The target is a DUF1176 domain-containing protein from Rhizobium fredii: MEPIVARLSARQTLWGICNWAAAYNIGYSFFIVAEGQVTPVVFEDHGSSNGRFQNGVSVLTELVNPSISRDGLTLSATNAGRGAGDCGEKGEWVWDGERFQLLRYGRLDTCRGIVASEWPVIYRANRE

The starting binder is an antibody Fv: VH: EVQLVESGGGLVQPGGSLRLSCAASGFEFGLGLMHWVRQAPGKGLEWVASIRLWNGMKSYADSVKGRFTISADTSKNTAYLQMNSLRAEDTAVYYCARMYDEAMDYWGQGTLVTVSS VL: DIQMTQSPSSLSASVGDRVTITCRASQSIDDKLAWYQQKPGKAPKLLIYSTSSLQSGVPSRFSGSRSGTDFTLTISSLQPEDFATYYCQQYLLLPLTFGQGTKVEIK

Predicted starting complex, target first:
């Protein structure tokens, strides 16, 4: 799978690397490269099925089926429940200069042909 | 009913290009995956490329990576396979197939691509 | 990559026969296996998904089963329209891979 590459700032480049590829879900880990340092990226989690604890806080260390905005500062992810992409979990994260902040998290557990844009949003940040 | 119709196949010289189309109807085009699967004459089936219709994310077989590009146009309910730098071993019938729940549940009729001098 | 090995490559059978085709995965694929039927000059048609689930419109004489990484397609009583080539396919991991096919011919 092709890496995701985006410039976060004049000094910081985001790299997304494919860790695994299933039939319809593909997992990526993200790293920031700055001044010769490579730092793994973790994402704010709101009870995602693939969340994991680090230092007592639930985070995502991988995003499933990620895409990046044109300006390179917003990542979206959809963890599909089946090939249709009509159920599962969705999230959006925005770069704030230090970390990716969760903008919204949505979830639909029942697969009924509903596109992700219409899934219930369970968490929505008030940061715009 | 779900229907998939491929077009764009033909005879092309090595190094040439072709664009295949897969016109879809009978389902919400923003759902599922579209696959391209090819079958060389007298041979078995080989997966070529996939696109997640719900977010545009793409995957390719190693044999075509860098030469083929899968895409979709939701306004036309059509998926595409742009094939560049074609080689004799790319000669095959090319099928588009939908994956909705688990497996490739609907297939088009296929379009023949022949790469020959 | 996950290799799918079908056996036999071909078989001859009569109408009414019980036919068994096997497919072995090179590693665990859970139940993510499909069977397709392809007649000459036609596209493949999905018969079975998730190892044993029958696709809508497929006759009940078709069934699928699993033992570990060995998967079986069974046709309980072969009909004239069942003479075709059959392919297994794993869809757990990319690249999606097919078996080489089993041709079922009239005896």
């Amino acid at each position: 799978m092709e890496p995701i590459v985006a410039r976060l700032s004049a000094r910081q480049t985001l790299w997304g690397i494919c860790n695994w590829a299933a039939a319809y879900n593909i997992g990526y880990s993200f790293f920031i490269v700055a001044e010769g340092q490579v730092t793994p990226v973790v994402f704010e989690d709101h009870g995602s099925s693939n969340g994991r604890f680090q230092n007592g806080v639930s985070v995502l260390t991988e995003l499933v089926n990620p895409s990046i905005s044109r300006d390179g500062l917003t990542l979206s992810a959809t963890n599909a429940g089946r090939g249709a992409g009509d159920c599962g979990e969705k999230g959006e994260w925005v770069w704030d200069g230090e970390r990716f902040q969760l903008l919204r998290y949505g979830r639909l557990d029942t697969c009924r042909g509903i596109v992700a844009s219409e899934w219930p949003v369970i968490y929505r940040a008030n940061r715009e | 009913e779900v229907q998939l119709v491929e077009s764009g196949g033909g005879l092309v010289q090595p190094g040439g290009s072709l664009r295949l189309s897969c016109a879809a109807s009978g389902f919400e085009f923003g759902l599922g995956l579209m696959h391209w699967v090819r079958q060389a004459p007298g041979k078995g089936l080989e997966w070529v490329a996939s696109i997640r219709l719900w977010n545009g994310m793409k995957s390719y077989a190693d044999s075509v990576k860098g030469r083929f590009t899968i895409s979709a146009d939701t306004s036309k309910n059509t998926a595409y396979l742009q094939m560049n730098s074609l080689r004799a071993e790319d000669t095959a019938v090319y099928y588009c197939a939908r994956m909705y729940d688990e497996a490739m549940d609907y297939w088009g009729q296929g379009t023949l691509v022949t790469v020959s001098s | 990559d996950i290799q799918m090995t079908q056996s036999p490559s071909s078989l001859s059978a009569s109408v009414g026969d019980r036919v068994t085709i096997t497919c072995r995965a090179s590693q665990s694929i859970d139940d993510k296996l499909a069977w397709y039927q392809q007649k000459p000059g036609k596209a493949p048609k999905l018969l079975i998904y998730s190892t044993s689930s029958l696709q809508s419109g497929v006759p009940s004489r078709f069934s699928g089963s699993r033992s570990g990484t060995d998967f079986t397609l069974t046709i309980s009583s072969l009909q004239p329209e069942d003479f075709a080539t059959y392919y297994c396919q794993q869809y757990l991991l990319l690249p999606l891979t097919f078996g080489q096919g089993t041709k079922v011919e009239i005896k």

The site consists mostly of target loops, including A22–N25 and G81–D86, alongside strand residues such as A21, I26 and T78. Binder residues are marked VH or VL and numbered sequentially along each chain. All structures and outcomes here are computed, and none is measured in an experiment.

## Candidate 1: VL L92W

Q: Is VL L92W predicted to raise, lower or preserve binding?

A: Preserve it. In CDR-L3, both leucine and tryptophan make a backbone-to-backbone hydrogen bond with target A23, and the larger ring adds no contact. The starting design remains the current lead.

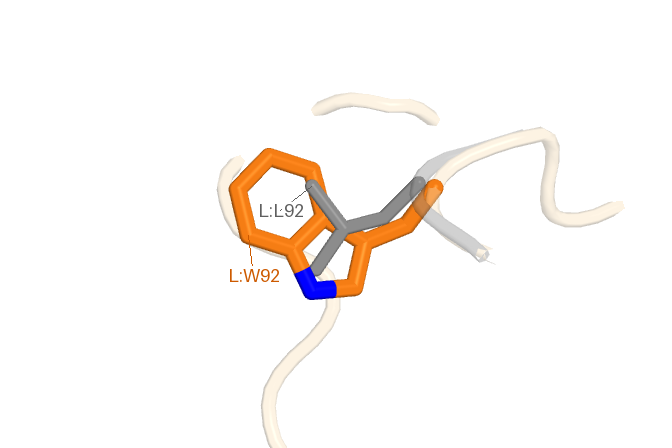
VL L92W, with the old side chain gray and the new one orange; target residues, blue in these close-ups, are too distant to appear here. Each close-up shows one of several predicted models, with close polar atoms joined by dashes; only those that persist from model to model count as bonds in the text.

## Candidate 2: VL L94F

Q: Is VL L94F expected to be beneficial, detrimental or neutral?

A: Strongly detrimental, so it is dropped. Leucine rests against target A21 and hydrogen-bonds with it through the backbone. With phenylalanine, the complex cannot be modelled reliably. The rigid ring may be too bulky here.

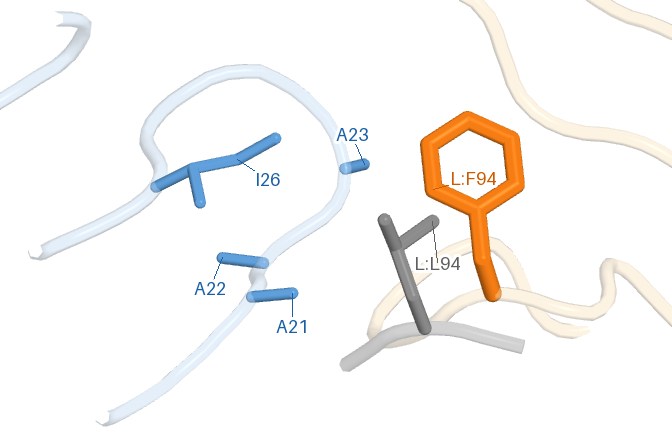
VL L94F with target A21, A22, A23 and I26.

## Candidate 3: VH L31V

Q: Is VH L31V predicted to bind better or worse than the current lead?

A: Worse, and it is discarded. This CDR-H1 leucine touches target A84 and G113. The shorter valine reaches only A84, which probably leaves the patch less well covered.

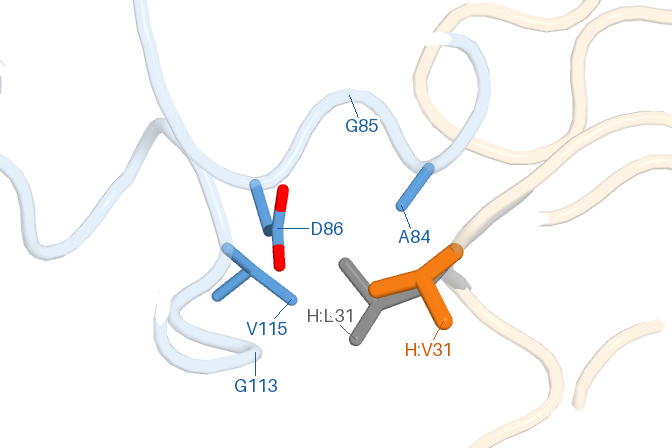
VH L31V with target A84, D86, G113 and V115.

## Candidate 4: VL L92H

Q: Which way does VL L92H shift predicted affinity?

A: Upward, making this the current lead. Histidine gives up the backbone hydrogen bond to target A23 and only grazes target A22 and A23. The contacts do not explain the gain.

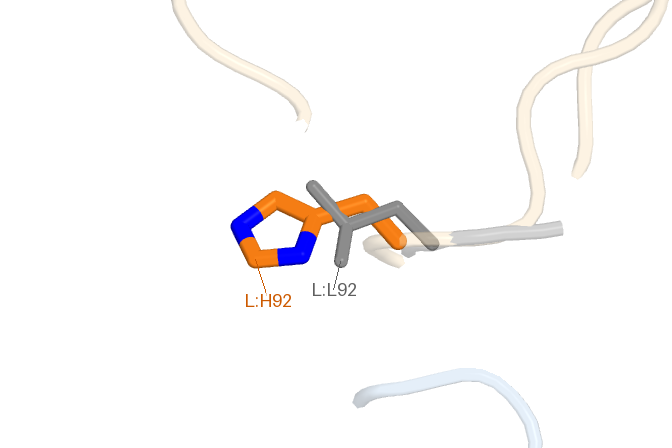
VL L92H, with no target residue near enough to show.

## Candidate 5: VH L33W

Q: Does VH L33W raise, lower or preserve modelled binding?

A: It lowers it sharply and is dropped. Leucine lies against target Y24 and G83. Tryptophan touches target A23 and Y24 and hydrogen-bonds to the G83 backbone.

Its neighbors shift too. VH L31 trades target A84 for D86 and V115, VH Y100 trades R82 packing for a hydrogen bond to D86, and VH M99 loses A23. The large ring plausibly disturbs the surrounding fit.

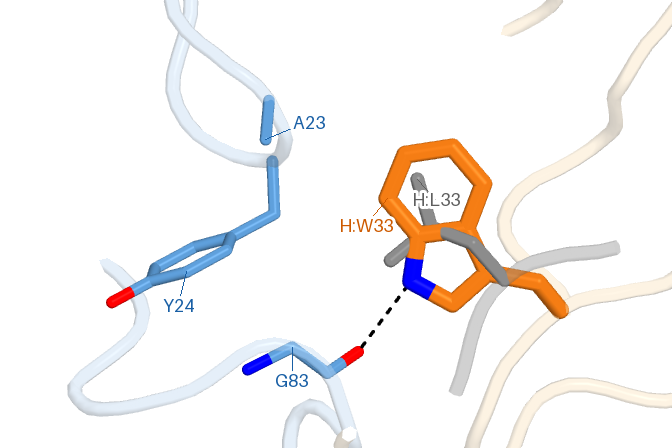
VH L33W with target A23, Y24 and G83.

## Candidate 6: VL L94Q

Q: Is the predicted effect of VL L94Q beneficial, detrimental or neutral?

A: Beneficial, and this becomes the current lead, retaining VL H92. Glutamine keeps both contacts with target A21 and replaces packing against target A22 with a hydrogen bond to its backbone. VH E102 also gains packing against target Y24. Unlike phenylalanine, a slender, flexible amide seems to fit here and pair with the exposed backbone.

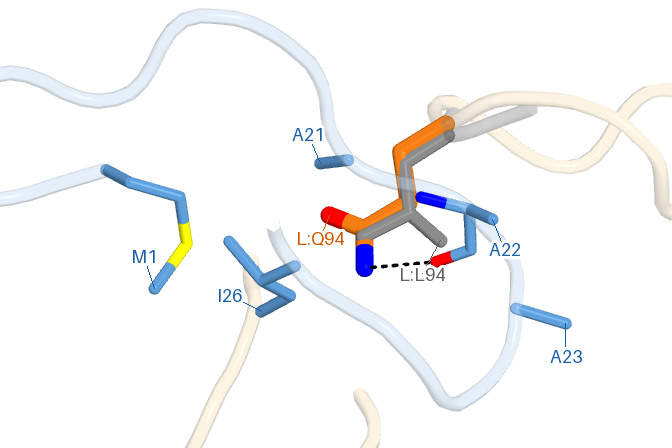
VL L94Q with target A21, A22 and A23.

## Candidate 7: VH Y100W

Q: Is VH Y100W expected to bind better or worse than the current lead?

A: Neither; about the same, so tyrosine stays. In CDR-H3, tryptophan keeps the packing and backbone hydrogen bond with target A84, loses target R82 and adds a backbone bond to G83. Meanwhile, VH D101 gains a salt bridge to target R82, and VH L31 reaches D86 and V115. These changes may offset one another.

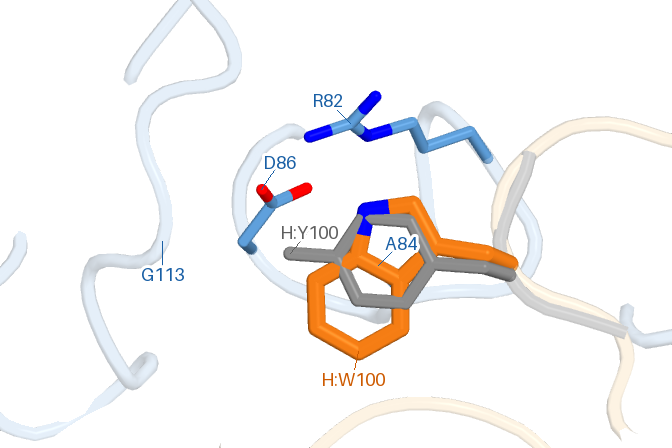
VH Y100W with target R82, A84 and D86.

## Candidate 8: VH L31H

Q: In which direction does VH L31H move computed affinity?

A: Downward, so leucine stays. Histidine still touches target A84 and G113 and even adds a hydrogen bond to the A84 backbone, so lost contacts cannot explain this. Taken with valine, it suggests that the patch prefers both leucine's reach and its nonpolar character.

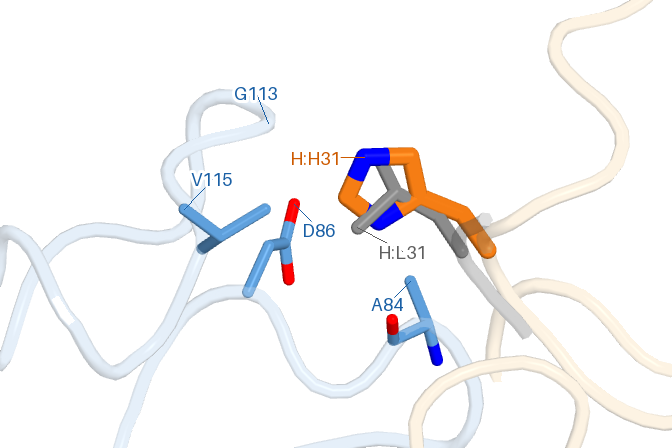
VH L31H with target A84, D86, G113 and V115.

## Candidate 9: VH M99S

Q: Is VH M99S predicted to raise, lower or preserve binding?

A: Lower it greatly, and it is rejected. This CDR-H3 methionine rests on target A23, whereas serine makes no lasting contact. VH Y100 loses target R82, and VH D101 and E102 lose hydrogen bonds to target G83 and Y24. New contacts from VH L31 and R52 do not compensate. Methionine's bulk may support the whole loop.

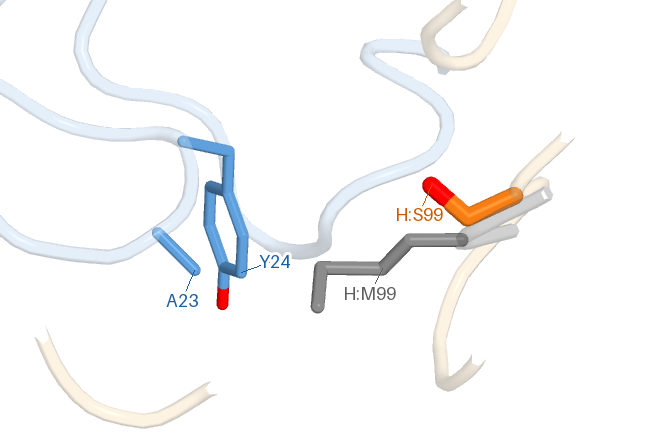
VH M99S with target A23 and Y24.

## Candidate 10: VH R52M

Q: Is VH R52M expected to be beneficial, detrimental or neutral?

A: Beneficial. It joins VL H92 and Q94 in the current lead. Before the mutation, this CDR-H2 arginine sits against target Y24 and I26. Methionine keeps both and adds target N65. An uncharged, flexible chain probably suits this largely nonpolar surface better than a charge that is costly to bury.

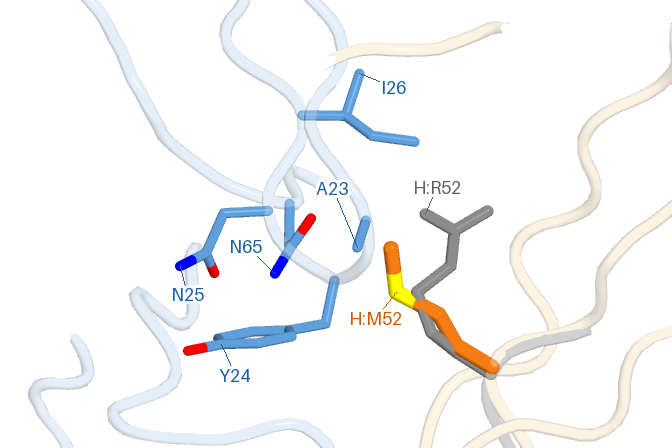
VH R52M with target Y24, I26 and N65.

## Candidate 11: VH D101T

Q: Is VH D101T modelled as binding better or worse than the current lead?

A: About equally, so aspartate stays. Both residues hydrogen-bond with target G83 backbone to backbone, and threonine adds packing against target R82. Aspartate's salt bridge to R82, seen in the starting design, is absent from the current lead, suggesting that its charge is dispensable.

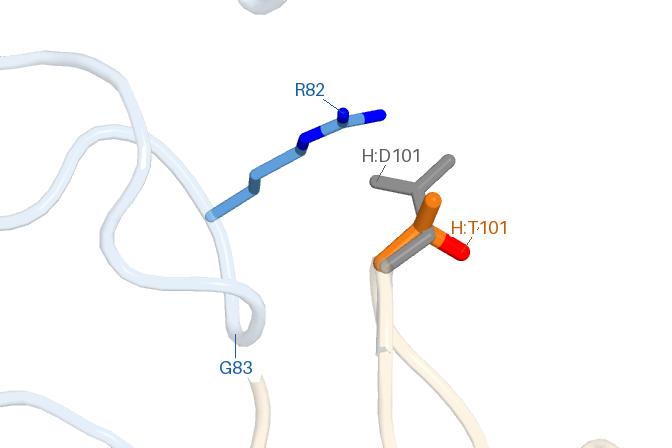
VH D101T with target R82 and G83.

## Candidate 12: VL L93Y

Q: Which way is VL L93Y expected to shift affinity?

A: Neither way, and it is not kept. This CDR-L3 leucine only brushes target A21 and A22. Tyrosine settles against A22, but this small contact apparently adds little.

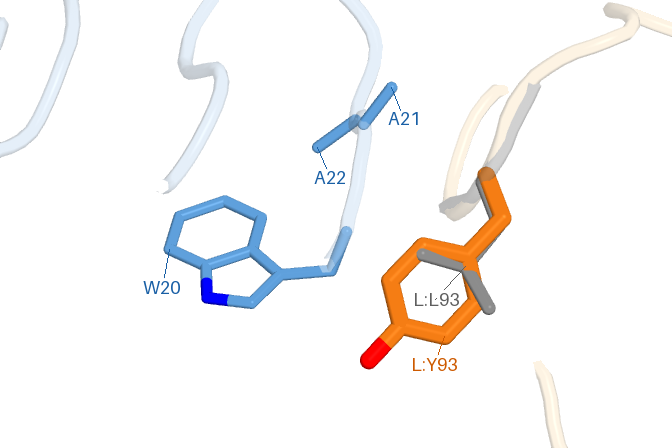
VL L93Y with target W20, A21 and A22.

## Candidate 13: VH S59D

Q: Does VH S59D raise, lower or preserve predicted binding?

A: It lowers it, so serine stays. In CDR-H2, serine makes only faint contact with target M1 and I26, while aspartate presses against M1. Placing an unpaired charge beside nonpolar side chains may be the cost.

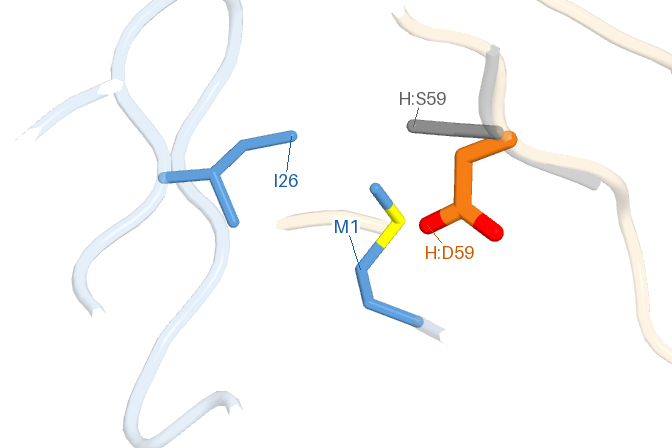
VH S59D with target M1 and I26.

## Candidate 14: VH Y100H

Q: Is VH Y100H predicted to be beneficial, detrimental or neutral?

A: Neutral, leaving the current lead unchanged. Histidine loses target R82 but keeps the packing and backbone hydrogen bond with target A84. All three rings tried here share those A84 contacts, which likely matter more than ring size.

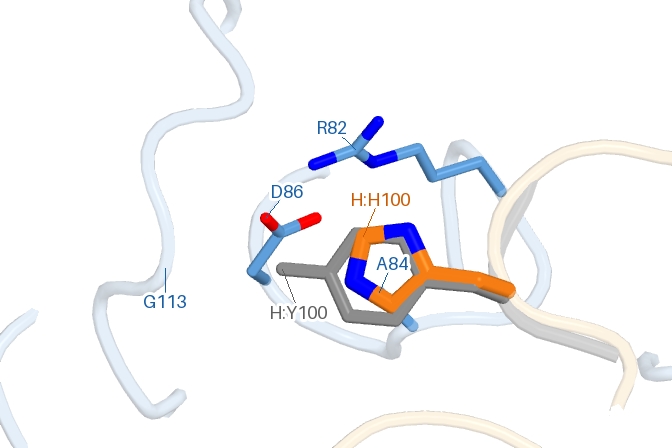
VH Y100H with target R82, A84 and D86.

## What the target wants

The best design carries VH R52M, VL L92H and VL L94Q, and is predicted to bind far better than the starting design, with a confidently modelled interface.

Its sequence is: VH: EVQLVESGGGLVQPGGSLRLSCAASGFEFGLGLMHWVRQAPGKGLEWVASIMLWNGMKSYADSVKGRFTISADTSKNTAYLQMNSLRAEDTAVYYCARMYDEAMDYWGQGTLVTVSS VL: DIQMTQSPSSLSASVGDRVTITCRASQSIDDKLAWYQQKPGKAPKLLIYSTSSLQSGVPSRFSGSRSGTDFTLTISSLQPEDFATYYCQQYHLQPLTFGQGTKVEIK

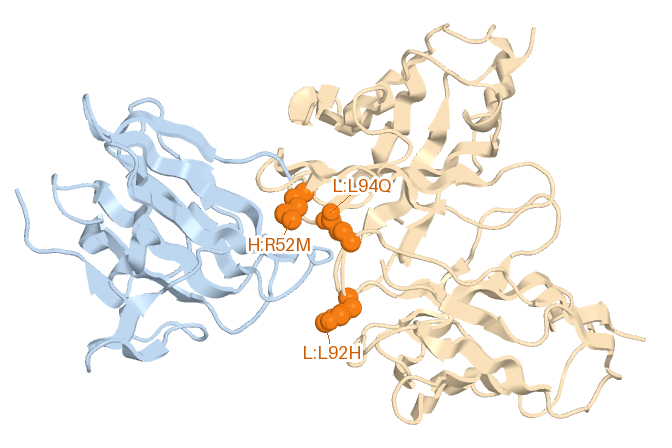
The final complex, with the target pale blue, the binder pale orange and the mutated side chains as orange spheres.

The predictions favor backbone hydrogen bonds surrounded by closely fitted, mostly nonpolar side chains. VH G32, Y100 and D101 pair with the backbone of target G83 and A84. VH W54 and M57, both left untested, cover target N65 and nearby residues. VH E102 hydrogen-bonds to target Y24, and VL L96 rests on A23.

Leucine is favored at VH 31 and 33, methionine at VH 52 and 99, glutamine at VL 94 and, for unclear reasons, histidine at VL 92. VH 100 accepts different rings, while VH 101 and VL 93 tolerate the substitutions tried.

The predictions argue against bulky rings at VH 33 and VL 94, a short or polar side chain at VH 31, serine at VH 99 and aspartate at VH 59.